Interviewer: The target is a kringle domain of human plasminogen: ECMHCSGENYDGKISKTMSGLECQAWDSQSPHAHGYIPSKFPNKNLKKNYCRNPDRELRPWCFTTDPNKRWELCDIPRC

The starting minibinder is: QNAFNYYMKEYKKIMKKMPKAEDMDSIMEVIELFIELQDMVVKDLRKAEKKLAKLKENSKRYKEIIKEIKDYKILILMIIPNMAILRSQ

Modelled complex:
């Protein structure tokens, strides 16, 4: 469960952010409504609530299940 | 010949849509357009890197490809802060 570069191709199962928050599922709009719809980006592997990097951020990230924290980077070990 | 100029024009078109993206459907469209552009630029960046590996270092063609690679990297970096804005909405 490690990443190369900024984790653009990361396909592991880490589902917690760097501060320990559980990730919101990509196919859910609660608590955060968002535009990263799995069916619109099939090649980005937006699966379940796993940390992903669909937009070349510095590292994988997710929307969080905390309604007061919209999104956050994930701490994914490098290979 | 100059795929960078095409990509820059596409980037500018998307930037004109950014201020008008007020609802989730419009935001999703702009996200999709930027990701699609980014993926195309990365694909051409990888092609240019493969061409560079075959060229004599510091030749005229080598220097041309180095500049092309730098330009693609700049455009990828220009997209990143816009995605942060869209992600935060």
């Amino acid at each position: 469960e490690c990443m190369h570069c900024s984790g653009e191709n990361y396909d592991g199962k880490i589902s917690k952010t760097m501060s320990g928050l559980e990730c919101q599922a990509w196919d859910s709009q609660s608590p955060h409504a968002h535009g990263y719809i799995p069916s619109k980006f099939p090649n980005k592997n937006l699966k379940k609530n796993y940390c992903r990097n669909p937009d070349r951020e510095l590292r994988p990230w997710c929307f969080t299940t905390d309604p007061n924290k919209r999104w956050e980077l994930c701490d994914i070990p490098r290979c | 010949q100059n795929a960078f100029n095409y990509y820059m024009k596409e980037y500018k078109k998307i930037m004109k849509k950014m201020p008008k993206a007020e609802d989730m459907d419009s935001i999703m469209e702009v996200i999709e357009l930027f990701i699609e552009l980014q993926d195309m630029v990365v694909k051409d960046l990888r092609k240019a890197e493969k061409k560079l590996a075959k060229l004599k270092e510091n030749s005229k063609r080598y220097k041309e490809i180095i500049k092309e690679i730098k330009d693609y990297k700049i455009l990828i970096l220009m997209i990143i802060p816009n995605m942060a804005i869209l992600r935060s909405q």

Designer: All structures and outcomes here are computed predictions rather than measurements, and real binding may differ.

Interviewer: In the binder's second helix, I35 touches target Y36, F41 and D55, and V42 touches target R56. Is the binder worse after I35L/V42E?

Designer: No, it is predicted to bind about the same, so the starting design stays. L35 keeps the same neighbours, and E42 forms a salt bridge with target R56, without a net gain.

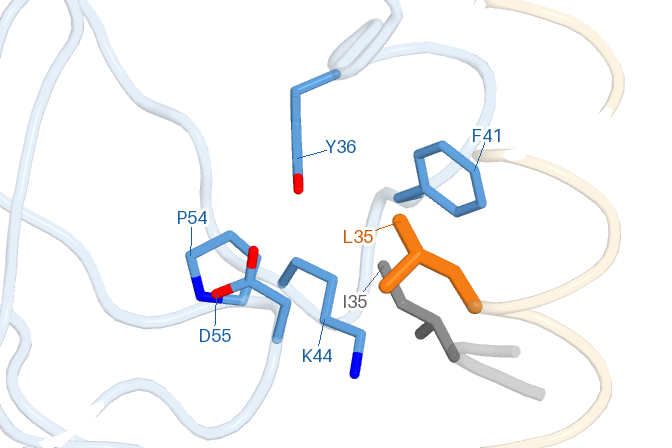
I35L beside target Y36, F41 and D55, with the old side chain gray, the new one orange and target residues blue. In every panel, a dashed line is a polar contact in that particular model; the discussion ignores those that don't recur across predictions.

Interviewer: Binder I31 rests against target G35, Y36 and F41, while I76, I80 and Q89 only graze the target. Does I31H/I76D/I80Y/Q89W tighten or loosen binding?

Designer: It loosens it greatly, by the prediction. H31 hydrogen-bonds to the target's G35 backbone but loses its F41; D76 pairs with target R56, and Y80 bonds to target E57. These polar contacts may not repay the loss of three hydrophobic isoleucines.

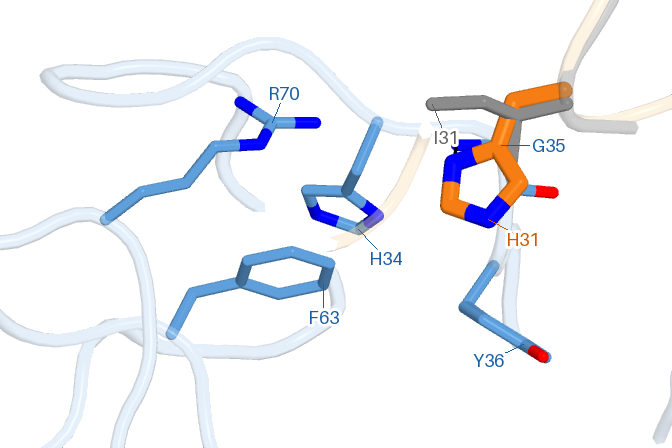
I31H beside target G35 and Y36, with the old binder laid onto the new pose.

Interviewer: Binder V42 touches target R56, and N82 has no steady contact. What does V42E/N82Q do to the modelled complex?

Designer: It loosens it. Binder D39 now pairs with target R56, while E42 lies near target E8, where like charges may repel.

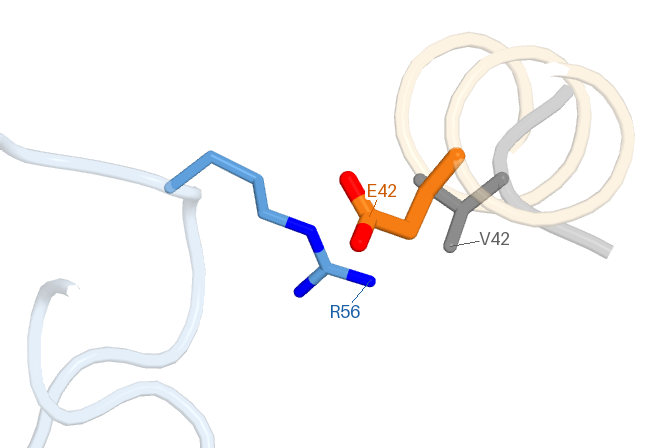
V42E beside target R56.

Interviewer: Binder M24 lies against target A33 and H34. Does M24Q make a worse binder?

Designer: No, predicted binding is about the same. Q24 trades target A33 for a hydrogen bond to the target's G35 backbone, perhaps an even exchange. The starting design stays.

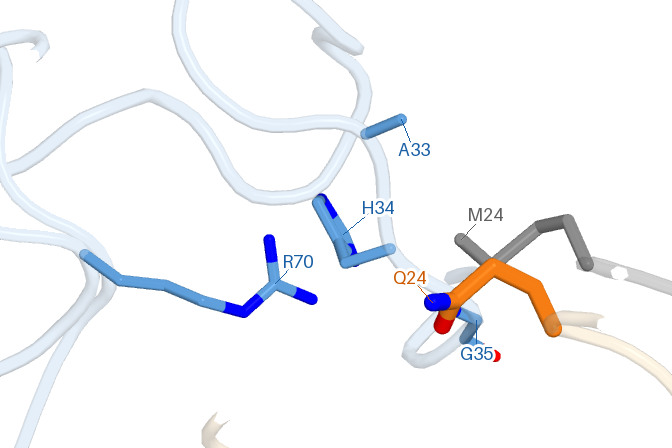
M24Q beside target A33, H34 and G35.

Interviewer: Besides those M24 contacts, binder E32 touches target F41 and D39 pairs with target K44; the binder's own E57, in a loop, has no steady contact. Is binding tightened or loosened with M24Q/E32M/D39E/E57K?

Designer: Tightened, by the look of the model, making this the best design so far. Q24 and E39 only skim the target, but M32 and M28 both meet target F41, and I80 reaches target L58. Methionine probably suits an aromatic neighbour better than glutamate does, though the gain can't be assigned to one mutation.

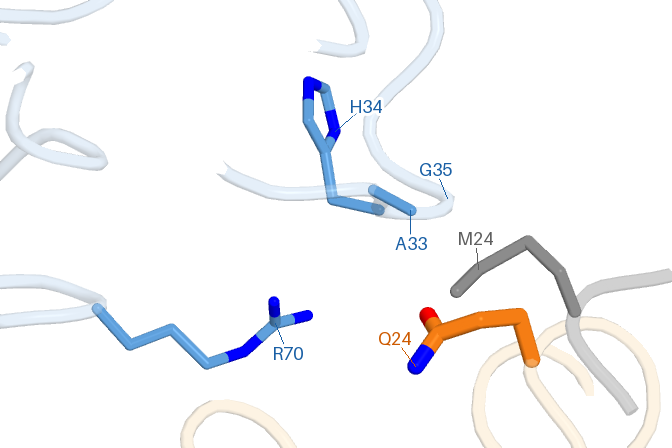
M24Q with target A33, H34, G35 and R70.

Interviewer: In the binder's third helix, I80 touches target L58. Binder R87 lies against target W61, F63 and W71 and forms salt bridges with target D55 and E57. Does I80Y/R87V tighten or loosen the modelled complex?

Designer: It loosens it drastically, and the binder can't be placed reliably. Valine has neither the reach nor the charge for that aromatic, acidic pocket, which is the likely cause, although Y80 may contribute.

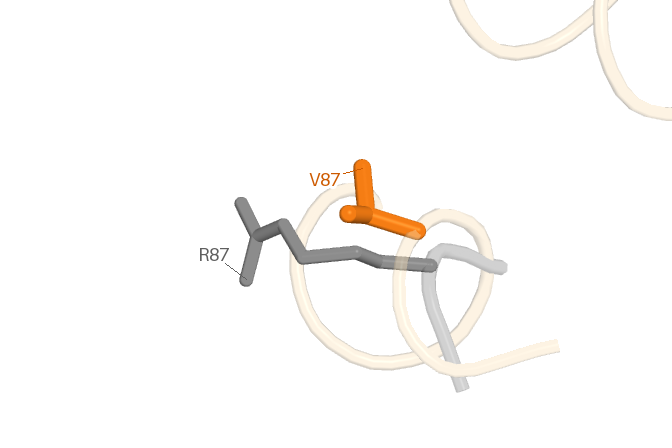
R87V, with the old binder laid onto the new pose and no target residue close enough to draw.

Interviewer: Binder R46 sits near the similarly charged target R56, and M83 touches target D55. Is the binder worse after R46E/M83K?

Designer: No, it is predicted to bind better, and both mutations carry forward. K83 hydrogen-bonds to the target's D55 backbone, E46 has no steady contact, and E39 pairs with target R56. Removing repulsion and placing lysine near an acid could both help.

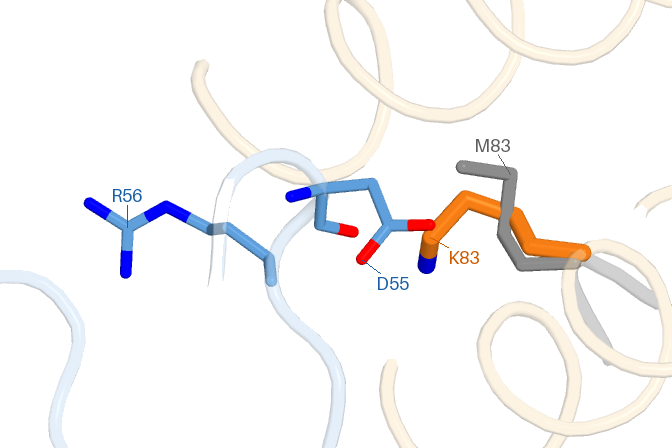
M83K beside target D55 and R56.

Interviewer: Binder M28 covers target G35, Y36 and F41, while I35, E39 and I80 meet target D55, R56 and L58 respectively. With M28S/I35K/E39G/I80Y, is binding tightened or loosened?

Designer: Loosened, the prediction suggests. S28 gains hydrogen bonds but leaves both aromatic rings, K35 approaches target K44, G39 loses the salt bridge, and Y80 touches target E57 and L58. Less hydrophobic cover and poorer charge matching are plausible causes.

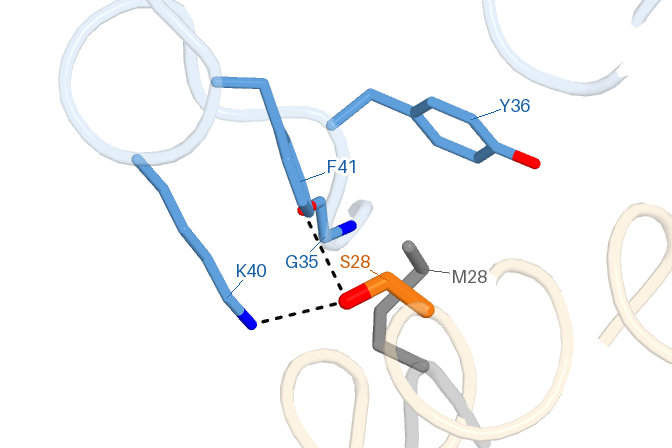
M28S beside target G35, Y36, K40 and F41.

Interviewer: Binder Q38 and V42 both touch target R56, with Q38 hydrogen-bonding to its backbone. Does Q38E/V42R tighten or loosen the complex?

Designer: Neither; modelled binding is about the same, so the pair isn't kept. That hydrogen bond and binder E39's salt bridge disappear, and R42 sits against target R56. The contacts don't explain why this is tolerated.

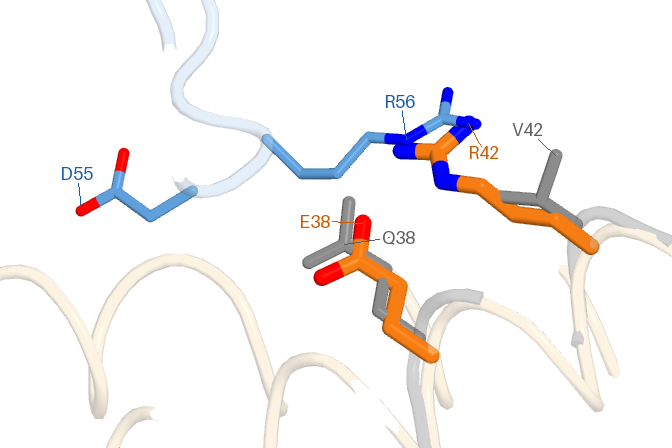
Q38E/V42R beside target D55 and R56.

Interviewer: Binder I74, in the third helix, has no lasting target contact. Does I74T make binding worse?

Designer: No, expected binding is about the same, probably because T74 also stays off the interface. It isn't carried forward.

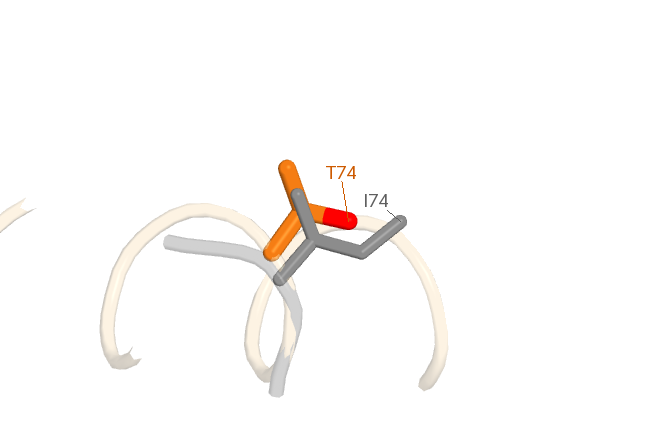
I74T, with no target residue close enough to draw.

Interviewer: Binder Q24 touches target H34, M28 covers target G35, Y36 and F41, and E39 and V42 meet target R56. Is binding tightened or loosened with Q24K/M28V/E39K/V42E?

Designer: Seemingly neither in the model, so the best design so far stands. K24 hydrogen-bonds to target Q29, and V28 keeps methionine's neighbours. The salt bridge to target R56 moves from binder position 39 to 42, so gain and loss may cancel.

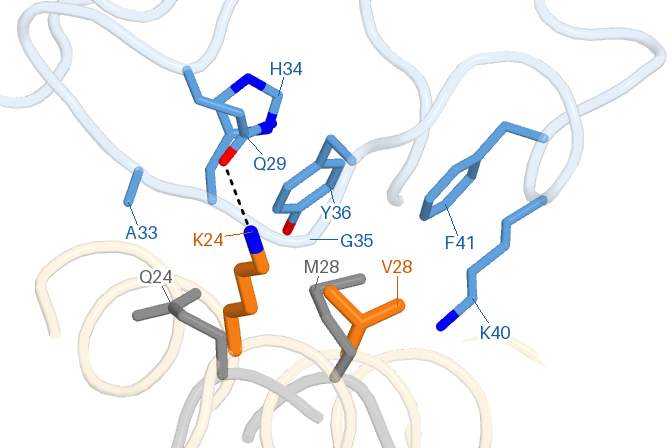
Q24K/M28V beside target Q29, H34, G35, Y36 and F41.

Interviewer: With binder M28 on that same patch and Q38 bonded to the target's R56 backbone, does M28H/Q38Y tighten or loosen the modelled complex?

Designer: It loosens it sharply. H28 bonds to the target's G35 backbone but loses its Y36, and Y38 loses glutamine's hydrogen bond. Since Q38E/V42R tolerates losing that bond, I suspect that one or both new rings fit poorly.

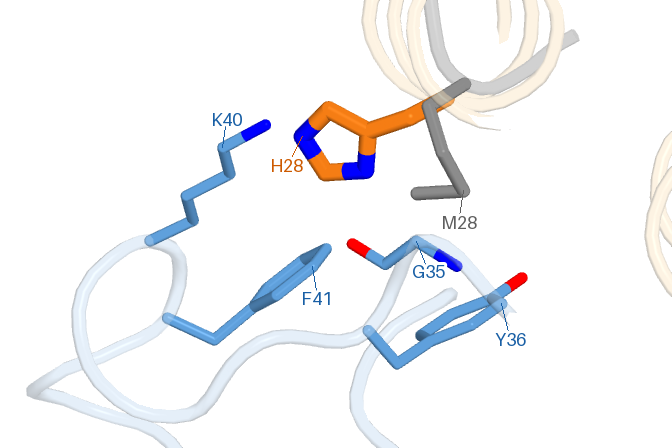
M28H beside target G35, Y36, K40 and F41.

Interviewer: Binder V42 still rests against target R56. Is the binder worse after V42E alone?

Designer: No, it is predicted to bind better, and becomes the best design so far. E42 joins E39 in forming salt bridges with target R56. The benefit seems to depend on context: the earlier V42E variants carry other mutations, and none has this pair of glutamates.

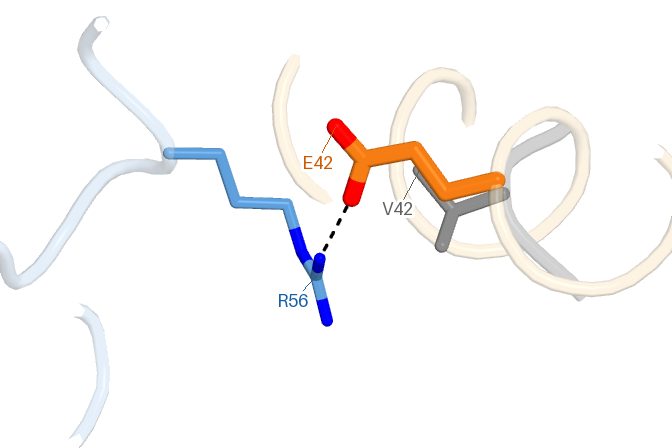
V42E with target R56.

Interviewer: Binder M28 covers target G35, Y36 and F41, I80 touches target L58, S88 hydrogen-bonds to target W71, and Q89 brushes target R70. With M28V/I80R/S88L/Q89F, is binding tightened or loosened?

Designer: Greatly loosened, going by the model. V28 loses target Y36, R80 adds contact with target E57, and F89 stays peripheral. L88 trades serine's bond for a backbone hydrogen bond to target R70, and R87 loses target F63. Disturbance around the pocket may be responsible.

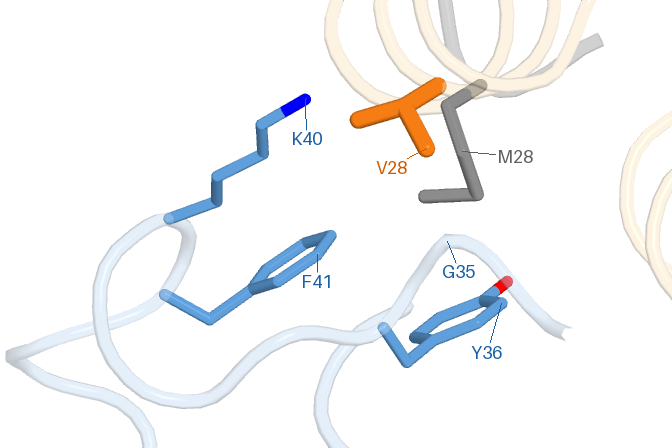
M28V beside target G35, Y36 and F41.

Interviewer: Binder I35 touches target D55, and S88 bonds to target W71. Does I35R/S88V tighten or loosen the computed complex?

Designer: It loosens it severely. R35 lies near the positive target residues K44 and R56, V88 cannot make serine's side-chain bond, and K83 loses its hydrogen bond. Repulsion and lost bonds may both matter.

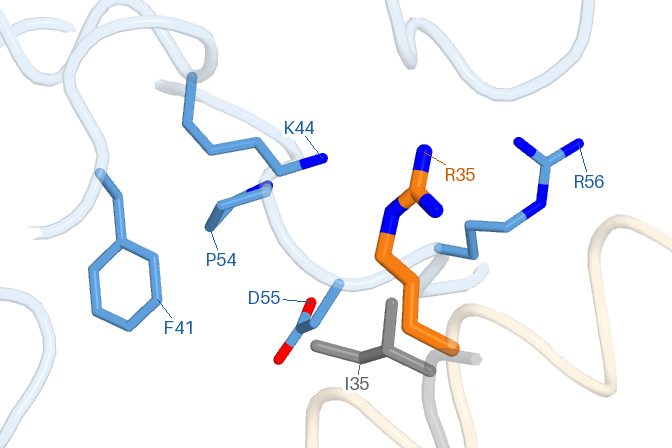
I35R beside target K44, D55 and R56.

Interviewer: Which design is best overall?

Designer: The one carrying M24Q/E32M/D39E/V42E/R46E/E57K/M83K, which has a confidently modelled interface and is predicted to bind far better than the start: QNAFNYYMKEYKKIMKKMPKAEDQDSIMEVIMLFIELQEMVEKDLEKAEKKLAKLKKNSKRYKEIIKEIKDYKILILMIIPNKAILRSQ

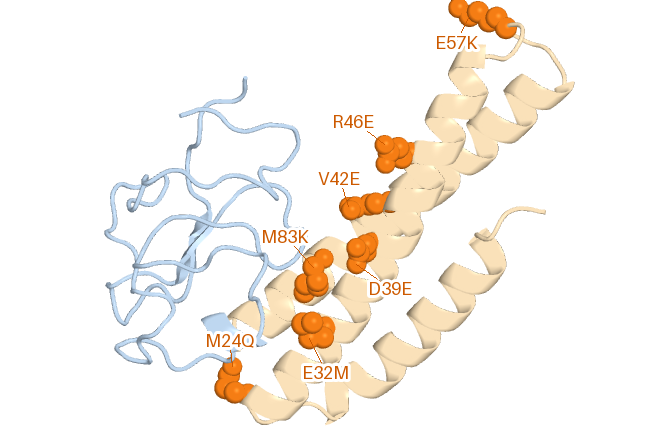
The final complex, with the target pale blue, the binder pale orange and side chains that differ from the start as orange spheres.

Interviewer: What does this target want from a binder?

Designer: The predictions favor arginine at binder position 87, lying against target W61, F63 and W71 and pairing with target D55 and E57, supported by binder K83 and S88. They favor glutamates at binder positions 39 and 42 around target R56, with Q38 at its backbone and no arginine at binder position 46. Hydrophobic binder residues complete the interface: M28, I31 and M32 over target Y36 and F41, I35 by target D55, and I80 on target L58.

They disfavor variants that remove binder R87, make position 88 hydrophobic, put a positive charge at 35, or place serine or histidine at 28 or histidine at 31. Those warnings all come from combined mutations; only V42E shows a predicted gain on its own.